Engineer: A tryptophan on a helix marks this site on our target, a bacterial NADH dehydrogenase, with a methionine and charged side chains nearby.

The target sequence is: MSSRFAFLSEAGMDRSSLIKGLQLVQKKEGFISDEAISAVAGHFAMSEAEVEGVVSFYAQFKRNKPGKYQLSVCDGTACHIKGSSLIQEWISMELGIRPGETDTDALFSLETVACLGCCSLAPVMSINGKVFGKLDRKGTIKILKDYRKNG

The starting binder, a 91-residue minibinder, is: SKYEKEADKLAKMVRKYFKKEIKKAKSKKERKRVEDEFELFENDVRKAFSALKKGRRRRAKVILNYFKRTAKSPELLRVWRKMKRFFEANN

Predicted complex (target, then binder):
Amino acid sequence: MSSRFAFLSEAGMDRSSLIKGLQLVQKKEGFISDEAISAVAGHFAMSEAEVEGVVSFYAQFKRNKPGKYQLSVCDGTACHIKGSSLIQEWISMELGIRPGETDTDALFSLETVACLGCCSLAPVMSINGKVFGKLDRKGTIKILKDYRKNG
Amino acid sequence: SKYEKEADKLAKMVRKYFKKEIKKAKSKKERKRVEDEFELFENDVRKAFSALKKGRRRRAKVILNYFKRTAKSPELLRVWRKMKRFFEANN
């Protein structure tokens, strides 16, 4: 357990290095786990609440274990007008997850992004960077089922 | 199970409604659209009850709310009310 986070010494011991330490955790583990919050708090002599606050404030840090297939849905105003909230709802109906969550099999995770850069294709989502545009409900269901088959 | 029995009952109500709507379709394109709609509504009933049976209340609630918003006929709203009552009685 203690050796798992030994790399934190590379960031130093000063609280001014907290972001560097968190970046190392995310590089190494892909997200900031509860165990990582505790280890970082101990390493920098901070409360877990203080560390949690920094993690939640900075968008670069992920609190959820990523799934094999990361779903990204645009929540910008232009995409919202074109139905981005419907895509999130369809995903929730099929997978049972909300933005920031990973399903129980760690197959899918979901995040919202400010813009995917594809507003003309809205409604749009991406899966591991691959963009799917002009989605309707049946199309979204089919894409998710196809990815689930490849498990 | 009581979840599967109620899902079958309500799926039959959805099927009865859509059989009438399919007969009203005036074109091949319209019939396909109505058939697609039937499939989605029937599957949503079954997904909602499956989610509820597995204790996935949030997923079941999302499906129930979506069903209400998309049910554009008194017959489908009746199905929604029966789903809602069942969910309240069993959660």
């Amino acid at each position: 357990m203690s050796s798992r986070f030994a790399f934190l010494s590379e960031a130093g011991m000063d609280r001014s290095s907290l972001i560097k330490g968190l970046q190392l955790v995310q590089k190494k583990e892909g997200f900031i786990s509860d165990e990582a919050i505790s280890a970082v708090a101990g390493h920098f002599a901070m409360s877990e609440a203080e560390v949690e606050g920094v993690v939640s404030f900075y968008a670069q840090f992920k609190r959820n274990k990523p799934g094999k297939y990361q779903l990204s849905v645009c929540d910008g105003t232009a995409c919202h007008i074109k139905g981005s909230s419907l895509i999130q709802e369809w995903i929730s109906m099929e997978l049972g997850i909300r933005p920031g969550e990973t399903d129980t099999d760690a197959l899918f995770s979901l995040e919202t992004v400010a813009c995917l850069g594809c507003c003309s294709l809205a409604p749009v989502m991406s899966i591991n960077g691959k963009v799917f545009g002009k989605l309707d409900r049946k199309g979204t269901i089919k894409i998710l089922k196809d990815y689930r088959k490849n498990g | 199970s009581k979840y599967e029995k109620e899902a079958d009952k309500l799926a039959k109500m959805v099927r009865k409604y859509f059989k009438k709507e399919i007969k009203k379709a005036k074109s091949k394109k319209e019939r396909k659209r109505v058939e697609d709609e039937f499939e989605l509504f029937e599957n949503d009933v079954r997904k909602a009850f499956s989610a509820l049976k597995k204790g996935r209340r949030r997923r079941a609630k999302v499906i129930l709310n979506y069903f209400k918003r998309t049910a554009k006929s008194p017959e489908l709203l009746r199905v929604w009310r029966k789903m809602k009552r069942f969910f309240e009685a069993n959660n």

How do the two meet?

Analyst: The structures and binding effects here are all model predictions, not experimental findings. The binder uses its second and third helices. The second faces the target's Glu94, Arg137 and Lys138, while the third lies across Glu89, Trp90 and Met93 and reaches the loop holding Gly96. Each trial mutates the running best and is compared with it.

Engineer: The first trial pairs E30D with R59Q. The binder's Glu30 has no steady target contact. Its Arg59 hydrogen-bonds to the backbone of the target's Met93 and Glu94, and rests against both and Gly96. Which way does affinity shift?

Analyst: Upward, by prediction, and both mutations enter the running best. Asp30 stays clear of the target, while Gln59 keeps the Met93 backbone bond and the contact with Gly96. The binder's Arg56 gains a hydrogen bond to the target's Thr104, and its Lys47 no longer sits near the like-charged Arg137. A shorter, neutral side chain may let this region settle better, but neither mutation can be credited alone.

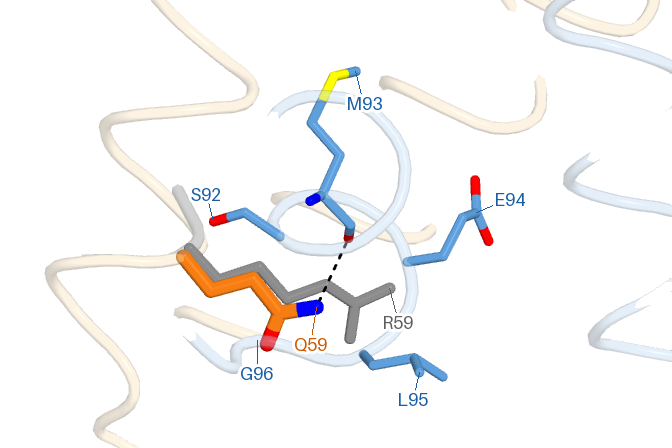
R59Q near the target's Met93, Glu94 and Gly96, with the old side chain gray, the new one orange and target residues blue. Only one of the repeated predictions is pictured each time, with dashes for its possible hydrogen bonds; a bond that most other predictions lack is treated as absent in the text.

Engineer: Before I order Q59L, which replaces that glutamine and its bond to the target's backbone, is it likely to hurt binding?

Analyst: Yes, predicted binding suffers, so Gln59 stays. Leucine still touches the target's Gly96, but the backbone bond is gone, as is the link from the binder's Arg56 to Thr104. The position probably needs a hydrogen-bond donor, which arginine and glutamine offer and leucine lacks.

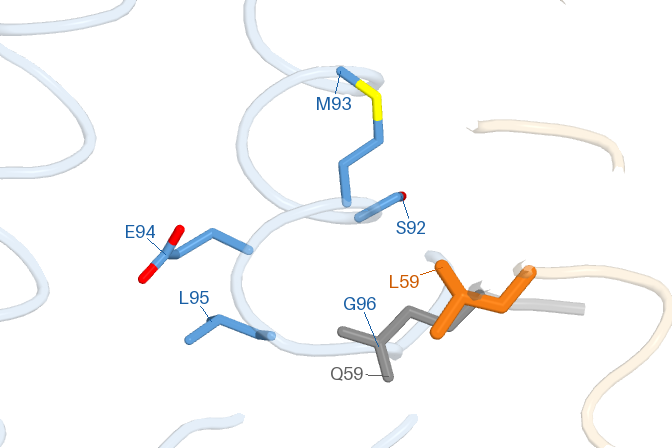
Q59L beside the target's Met93, Glu94 and Gly96.

Engineer: The binder's Arg69, on the third helix, forms a salt bridge with the target's Glu89. Might R69Y bind more poorly?

Analyst: Yes, much poorer binding is expected, and Arg69 is retained. Tyrosine finds no steady partner, and the binder's Tyr66 loses its packing against the target's Trp90. The charge pair may both attract the target and hold this stretch of helix in place.

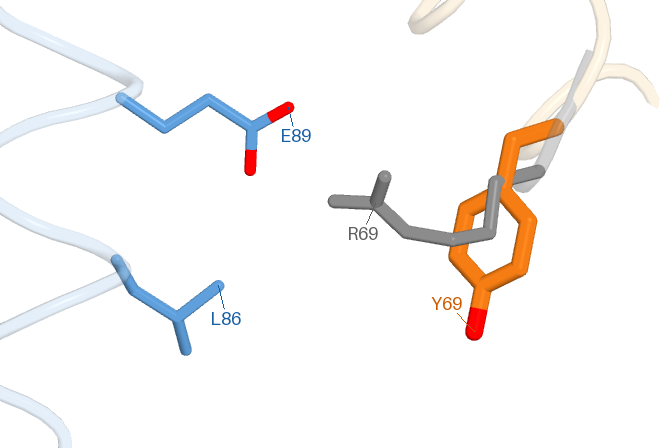
R69Y with the target's Leu86 and Glu89.

Engineer: On the binder's second helix, Asn43 hydrogen-bonds to the target's Glu94. Predict the direction for N43Y.

Analyst: Affinity likely rises, and Tyr43 joins the running best. It keeps a hydrogen bond to Glu94 and adds packing against that residue and the target's Ile141. The binder's Lys47 gains a bond to the Glu94 backbone, though its Tyr66 loses contact with Arg137. The ring probably covers nonpolar surface that asparagine cannot reach, without giving up the polar interaction.

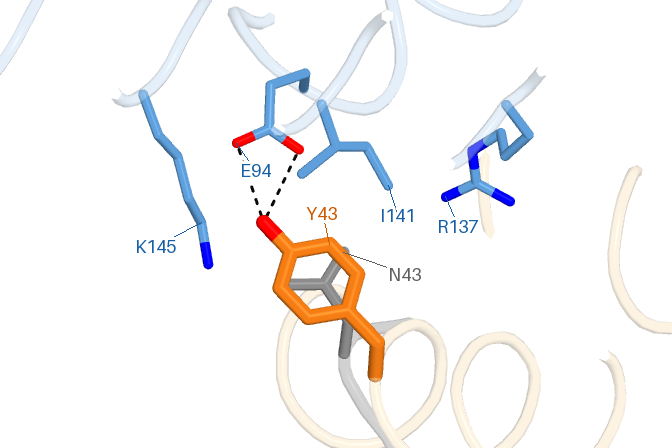
N43Y among the target's Glu94, Arg137, Ile141 and Lys145.

Engineer: Ser73 sits in a binder loop with no steady target contact. Would ordering S73A cost us binding?

Analyst: No, it is predicted to be essentially neutral and is not kept. Alanine makes no contact either, so the hydroxyl seems dispensable at this site.

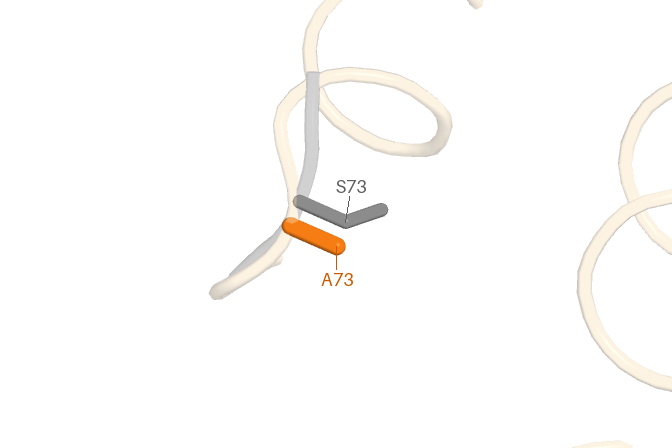
S73A, with no target residue close enough to draw.

Engineer: Should we expect weaker binding from K5A? Lys5, on the binder's first helix, doesn't engage the target.

Analyst: No, modelled binding is similar, and the running best stands. Ala5 is also off the interface, where removing a charge presumably matters little.

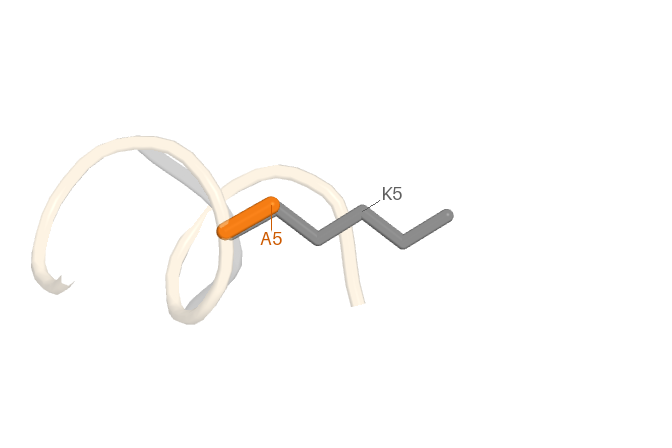
K5A, with no target residue in range.

Engineer: In the running best, Val62 on the third helix only grazes the target's Glu89, Ser92 and Met93. Where does V62L take affinity?

Analyst: In neither direction, by prediction, so valine stays. Leucine settles against the target's Ser92, and the binder's Tyr66 regains contact with Arg137. There seems to be room for a larger side chain, but nonpolar bulk against a small polar residue may earn little.

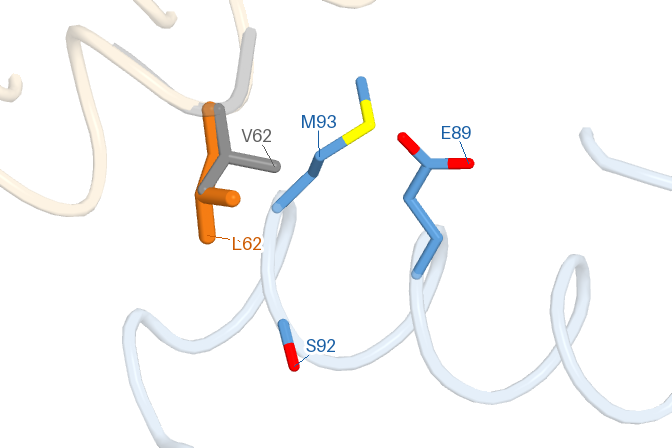
V62L next to the target's Glu89, Ser92 and Met93.

Engineer: Glu42, on the binder's second helix, has no lasting target partner. If I order E42Q, does binding suffer?

Analyst: No, the computed effect is about neutral, and we leave it out. Gln42 has no partner either. Despite neighbouring Tyr43, this position appears to contribute little through its charge.

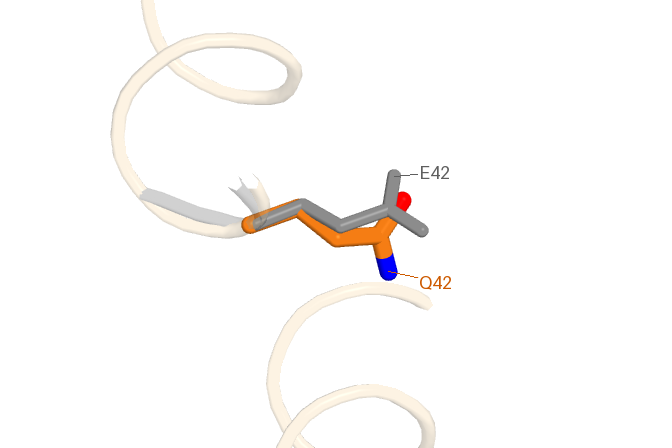
E42Q, with no target residue near enough to show.

Engineer: Might F38D together with S73A bind more poorly? Neither Phe38 on the binder's second helix nor Ser73 in its loop holds a target contact.

Analyst: No, binding should be similar, and neither is carried forward. Both replacements stay out of contact. Trading an aromatic ring for a charge can affect a protein's own stability, which this binding prediction does not settle.

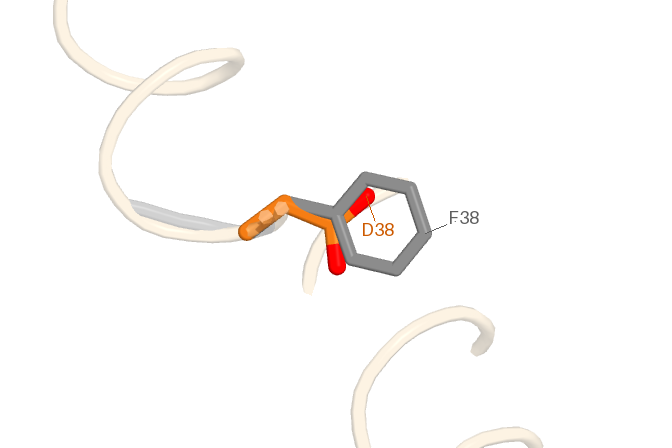
F38D, with no target residue close enough to draw.

Engineer: Asp44, on the binder's second helix, forms a salt bridge with the target's Arg137. Which direction do you predict for D44F?

Analyst: Sharply downward; affinity likely drops a long way, and Asp44 stays. The variant has no reliable predicted placement on the target, so I can't describe new contacts. Plausibly, phenylalanine both deprives Arg137 of a countercharge and crowds the interface.

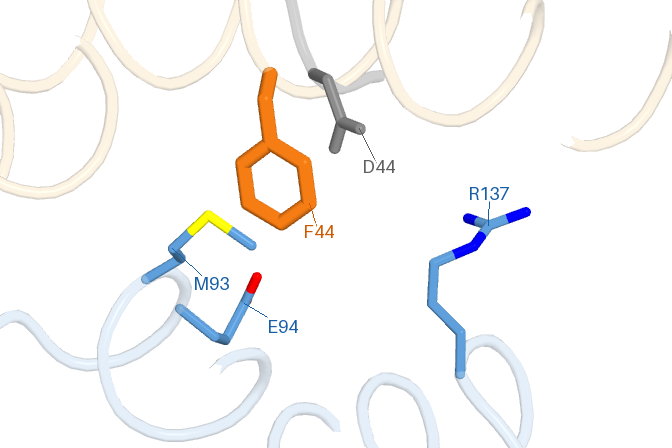
D44F with the target's Met93, Glu94 and Arg137.

Engineer: Next for the order sheet is K53A with V62L. Lys53, on the binder's second helix, has no steady contact, and Val62 just brushes the target's Glu89, Ser92 and Met93. Does the pair hurt?

Analyst: No, it is essentially neutral in the prediction, and neither is adopted. Ala53 makes no contact, and Leu62 again leans on the target's Ser92. That agrees with V62L alone and suggests Lys53 adds little.

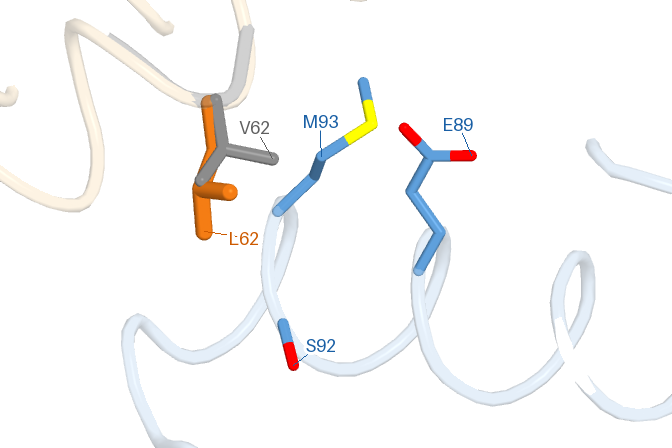
V62L alongside the target's Glu89, Ser92 and Met93.

Engineer: E35K reverses a charge on the binder's second helix, where Glu35 has no regular target contact. Is poorer binding expected?

Analyst: No, expected binding is about the same, so Glu35 remains. Lys35 finds no partner. The binder's Lys32 is no longer close to the target's like-charged Lys138, but any relief seems too small to matter.

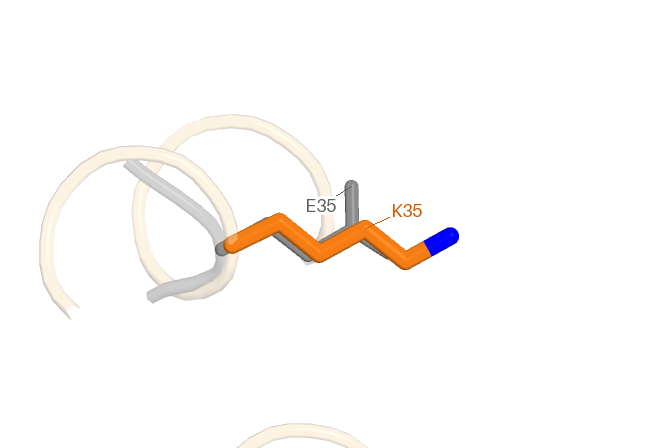
E35K, with no target residue in range.

Engineer: Phe49, also on the binder's second helix, makes no steady target contact. Which way does F49A move affinity?

Analyst: Neither way; it is likely unchanged, and the running best holds. Alanine is equally uninvolved, so the ring appears to supply none of the binding surface.

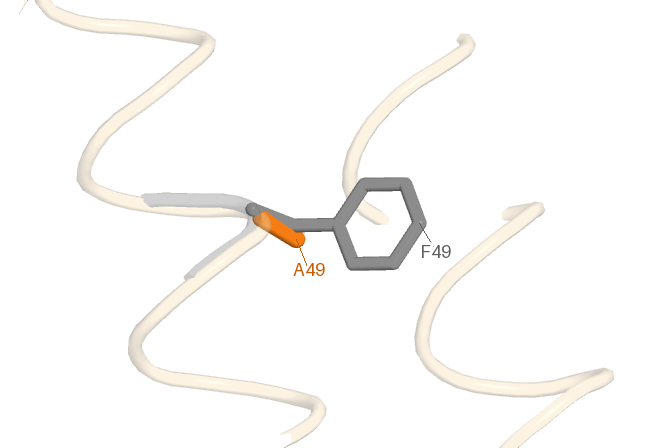
F49A, with no target residue near enough to show.

Engineer: Take R58G with Q59E. The binder's Arg58 hydrogen-bonds to the target's Gly96 backbone, forms a salt bridge with Glu101, and lies against Arg98 despite their like charges. Gln59 touches Gly96 and, in the running best, bonds to the backbone of Met93 and Glu94. Would this order hurt binding?

Analyst: Yes, binding is predicted to weaken, and both mutations are dropped. Gly58 has no steady contact, and Glu59 keeps only the touch on Gly96. The target's Glu94 also loses its packing with the binder's Tyr43 and its salt bridge with Lys47. A charged glutamate cannot donate to backbone carbonyls, which fits the Q59L result. But glycine removes arginine's interactions and may loosen the helix, so the blame cannot be divided.

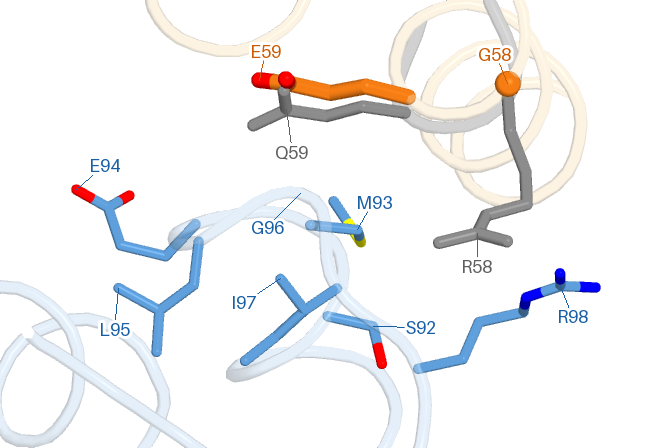
R58G and Q59E along the target's stretch from Ser92 to Arg98.

Engineer: Asp36, on the binder's second helix, lies against the target's Lys138 and forms a salt bridge with it. Might D36E bind more poorly?

Analyst: No, binding should be similar, and Asp36 is kept. The longer glutamate only skims Lys138. The binder's Leu40 loses its packing on that lysine, while its Lys32 is no longer close enough to count as a nearby like charge. These changes may offset each other, or the binder's Glu39, which also pairs with Lys138, may suffice.

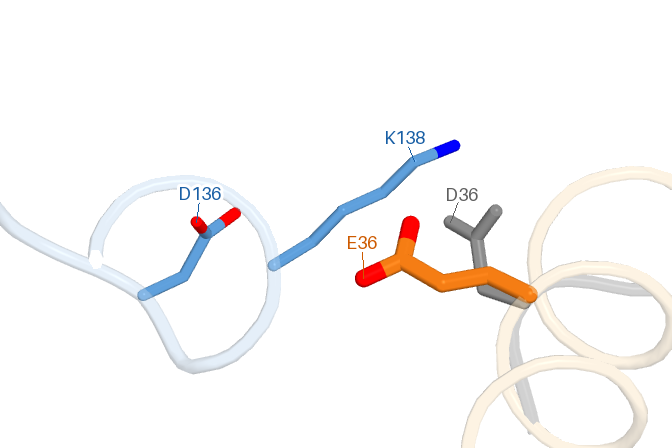
D36E near the target's Asp136 and Lys138.

Engineer: What direction do you predict for S27G with A48F? Ser27 is in a binder loop and Ala48 on the second helix, both without steady target contacts.

Analyst: Neither; predicted affinity holds level, and the pair is not kept. Neither new residue engages the target. The binder's Tyr43 stops packing against Glu94, a shift that direct contacts at the mutated positions don't explain.

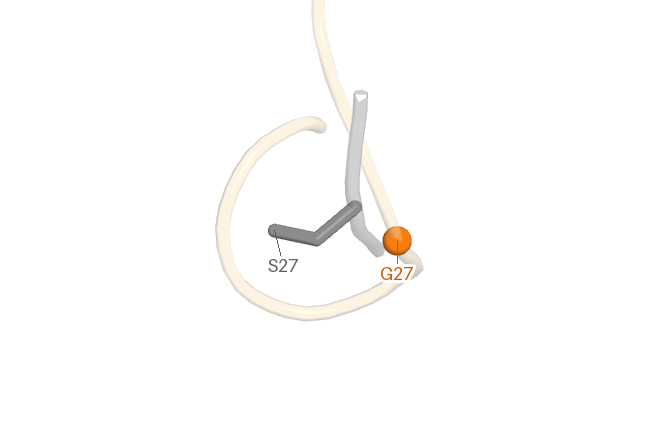
S27G, with no target residue close enough to draw.

Engineer: Which design comes out best overall?

Analyst: The one carrying E30D, N43Y and R59Q. It is predicted to bind far better than the start, with a confidently modelled interface.

Its sequence is: SKYEKEADKLAKMVRKYFKKEIKKAKSKKDRKRVEDEFELFEYDVRKAFSALKKGRRRQAKVILNYFKRTAKSPELLRVWRKMKRFFEANN

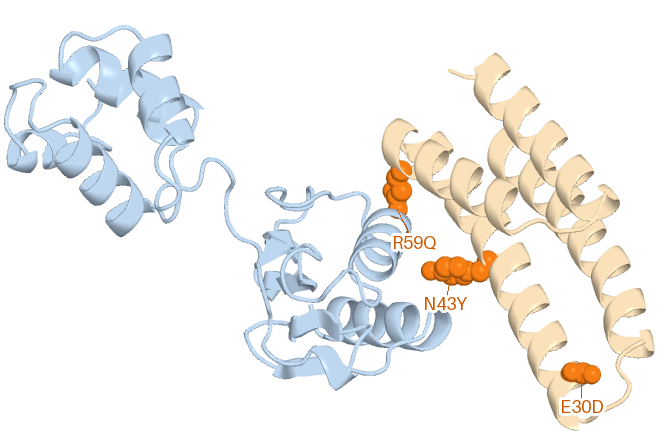
The whole final complex, with the target pale blue, the binder pale orange and side chains that differ from the start as orange spheres.

Engineer: So what does this target want from a binder?

Analyst: The predictions favor charged anchors around a packed centre. Keep an acid at binder position 44 for the target's Arg137 and a base at 69 for Glu89, since aromatic replacements bring the largest predicted losses. At 43 they favor tyrosine, which bonds to the target's Glu94 while covering Ile141. At 59 they favor a donor such as glutamine for the backbone of the target's Met93 and Glu94.

The binder's Tyr66 and Ile63 cover the target's Met93, with Tyr66 also bonding to Trp90. Its Leu40 lies against Arg137 and Lys138, and its Lys47 pairs with Glu94, though none of these binder positions is mutated here. The binder's Arg58 reaches the target's Gly96 and Glu101, but is changed only alongside position 59.

Avoid leucine at binder position 59, and avoid removing the donors at 58 and 59 together. Positions 36 and 62 tolerate a slightly larger side chain without predicted gain, and mutations away from the interface generally leave predicted binding where it is.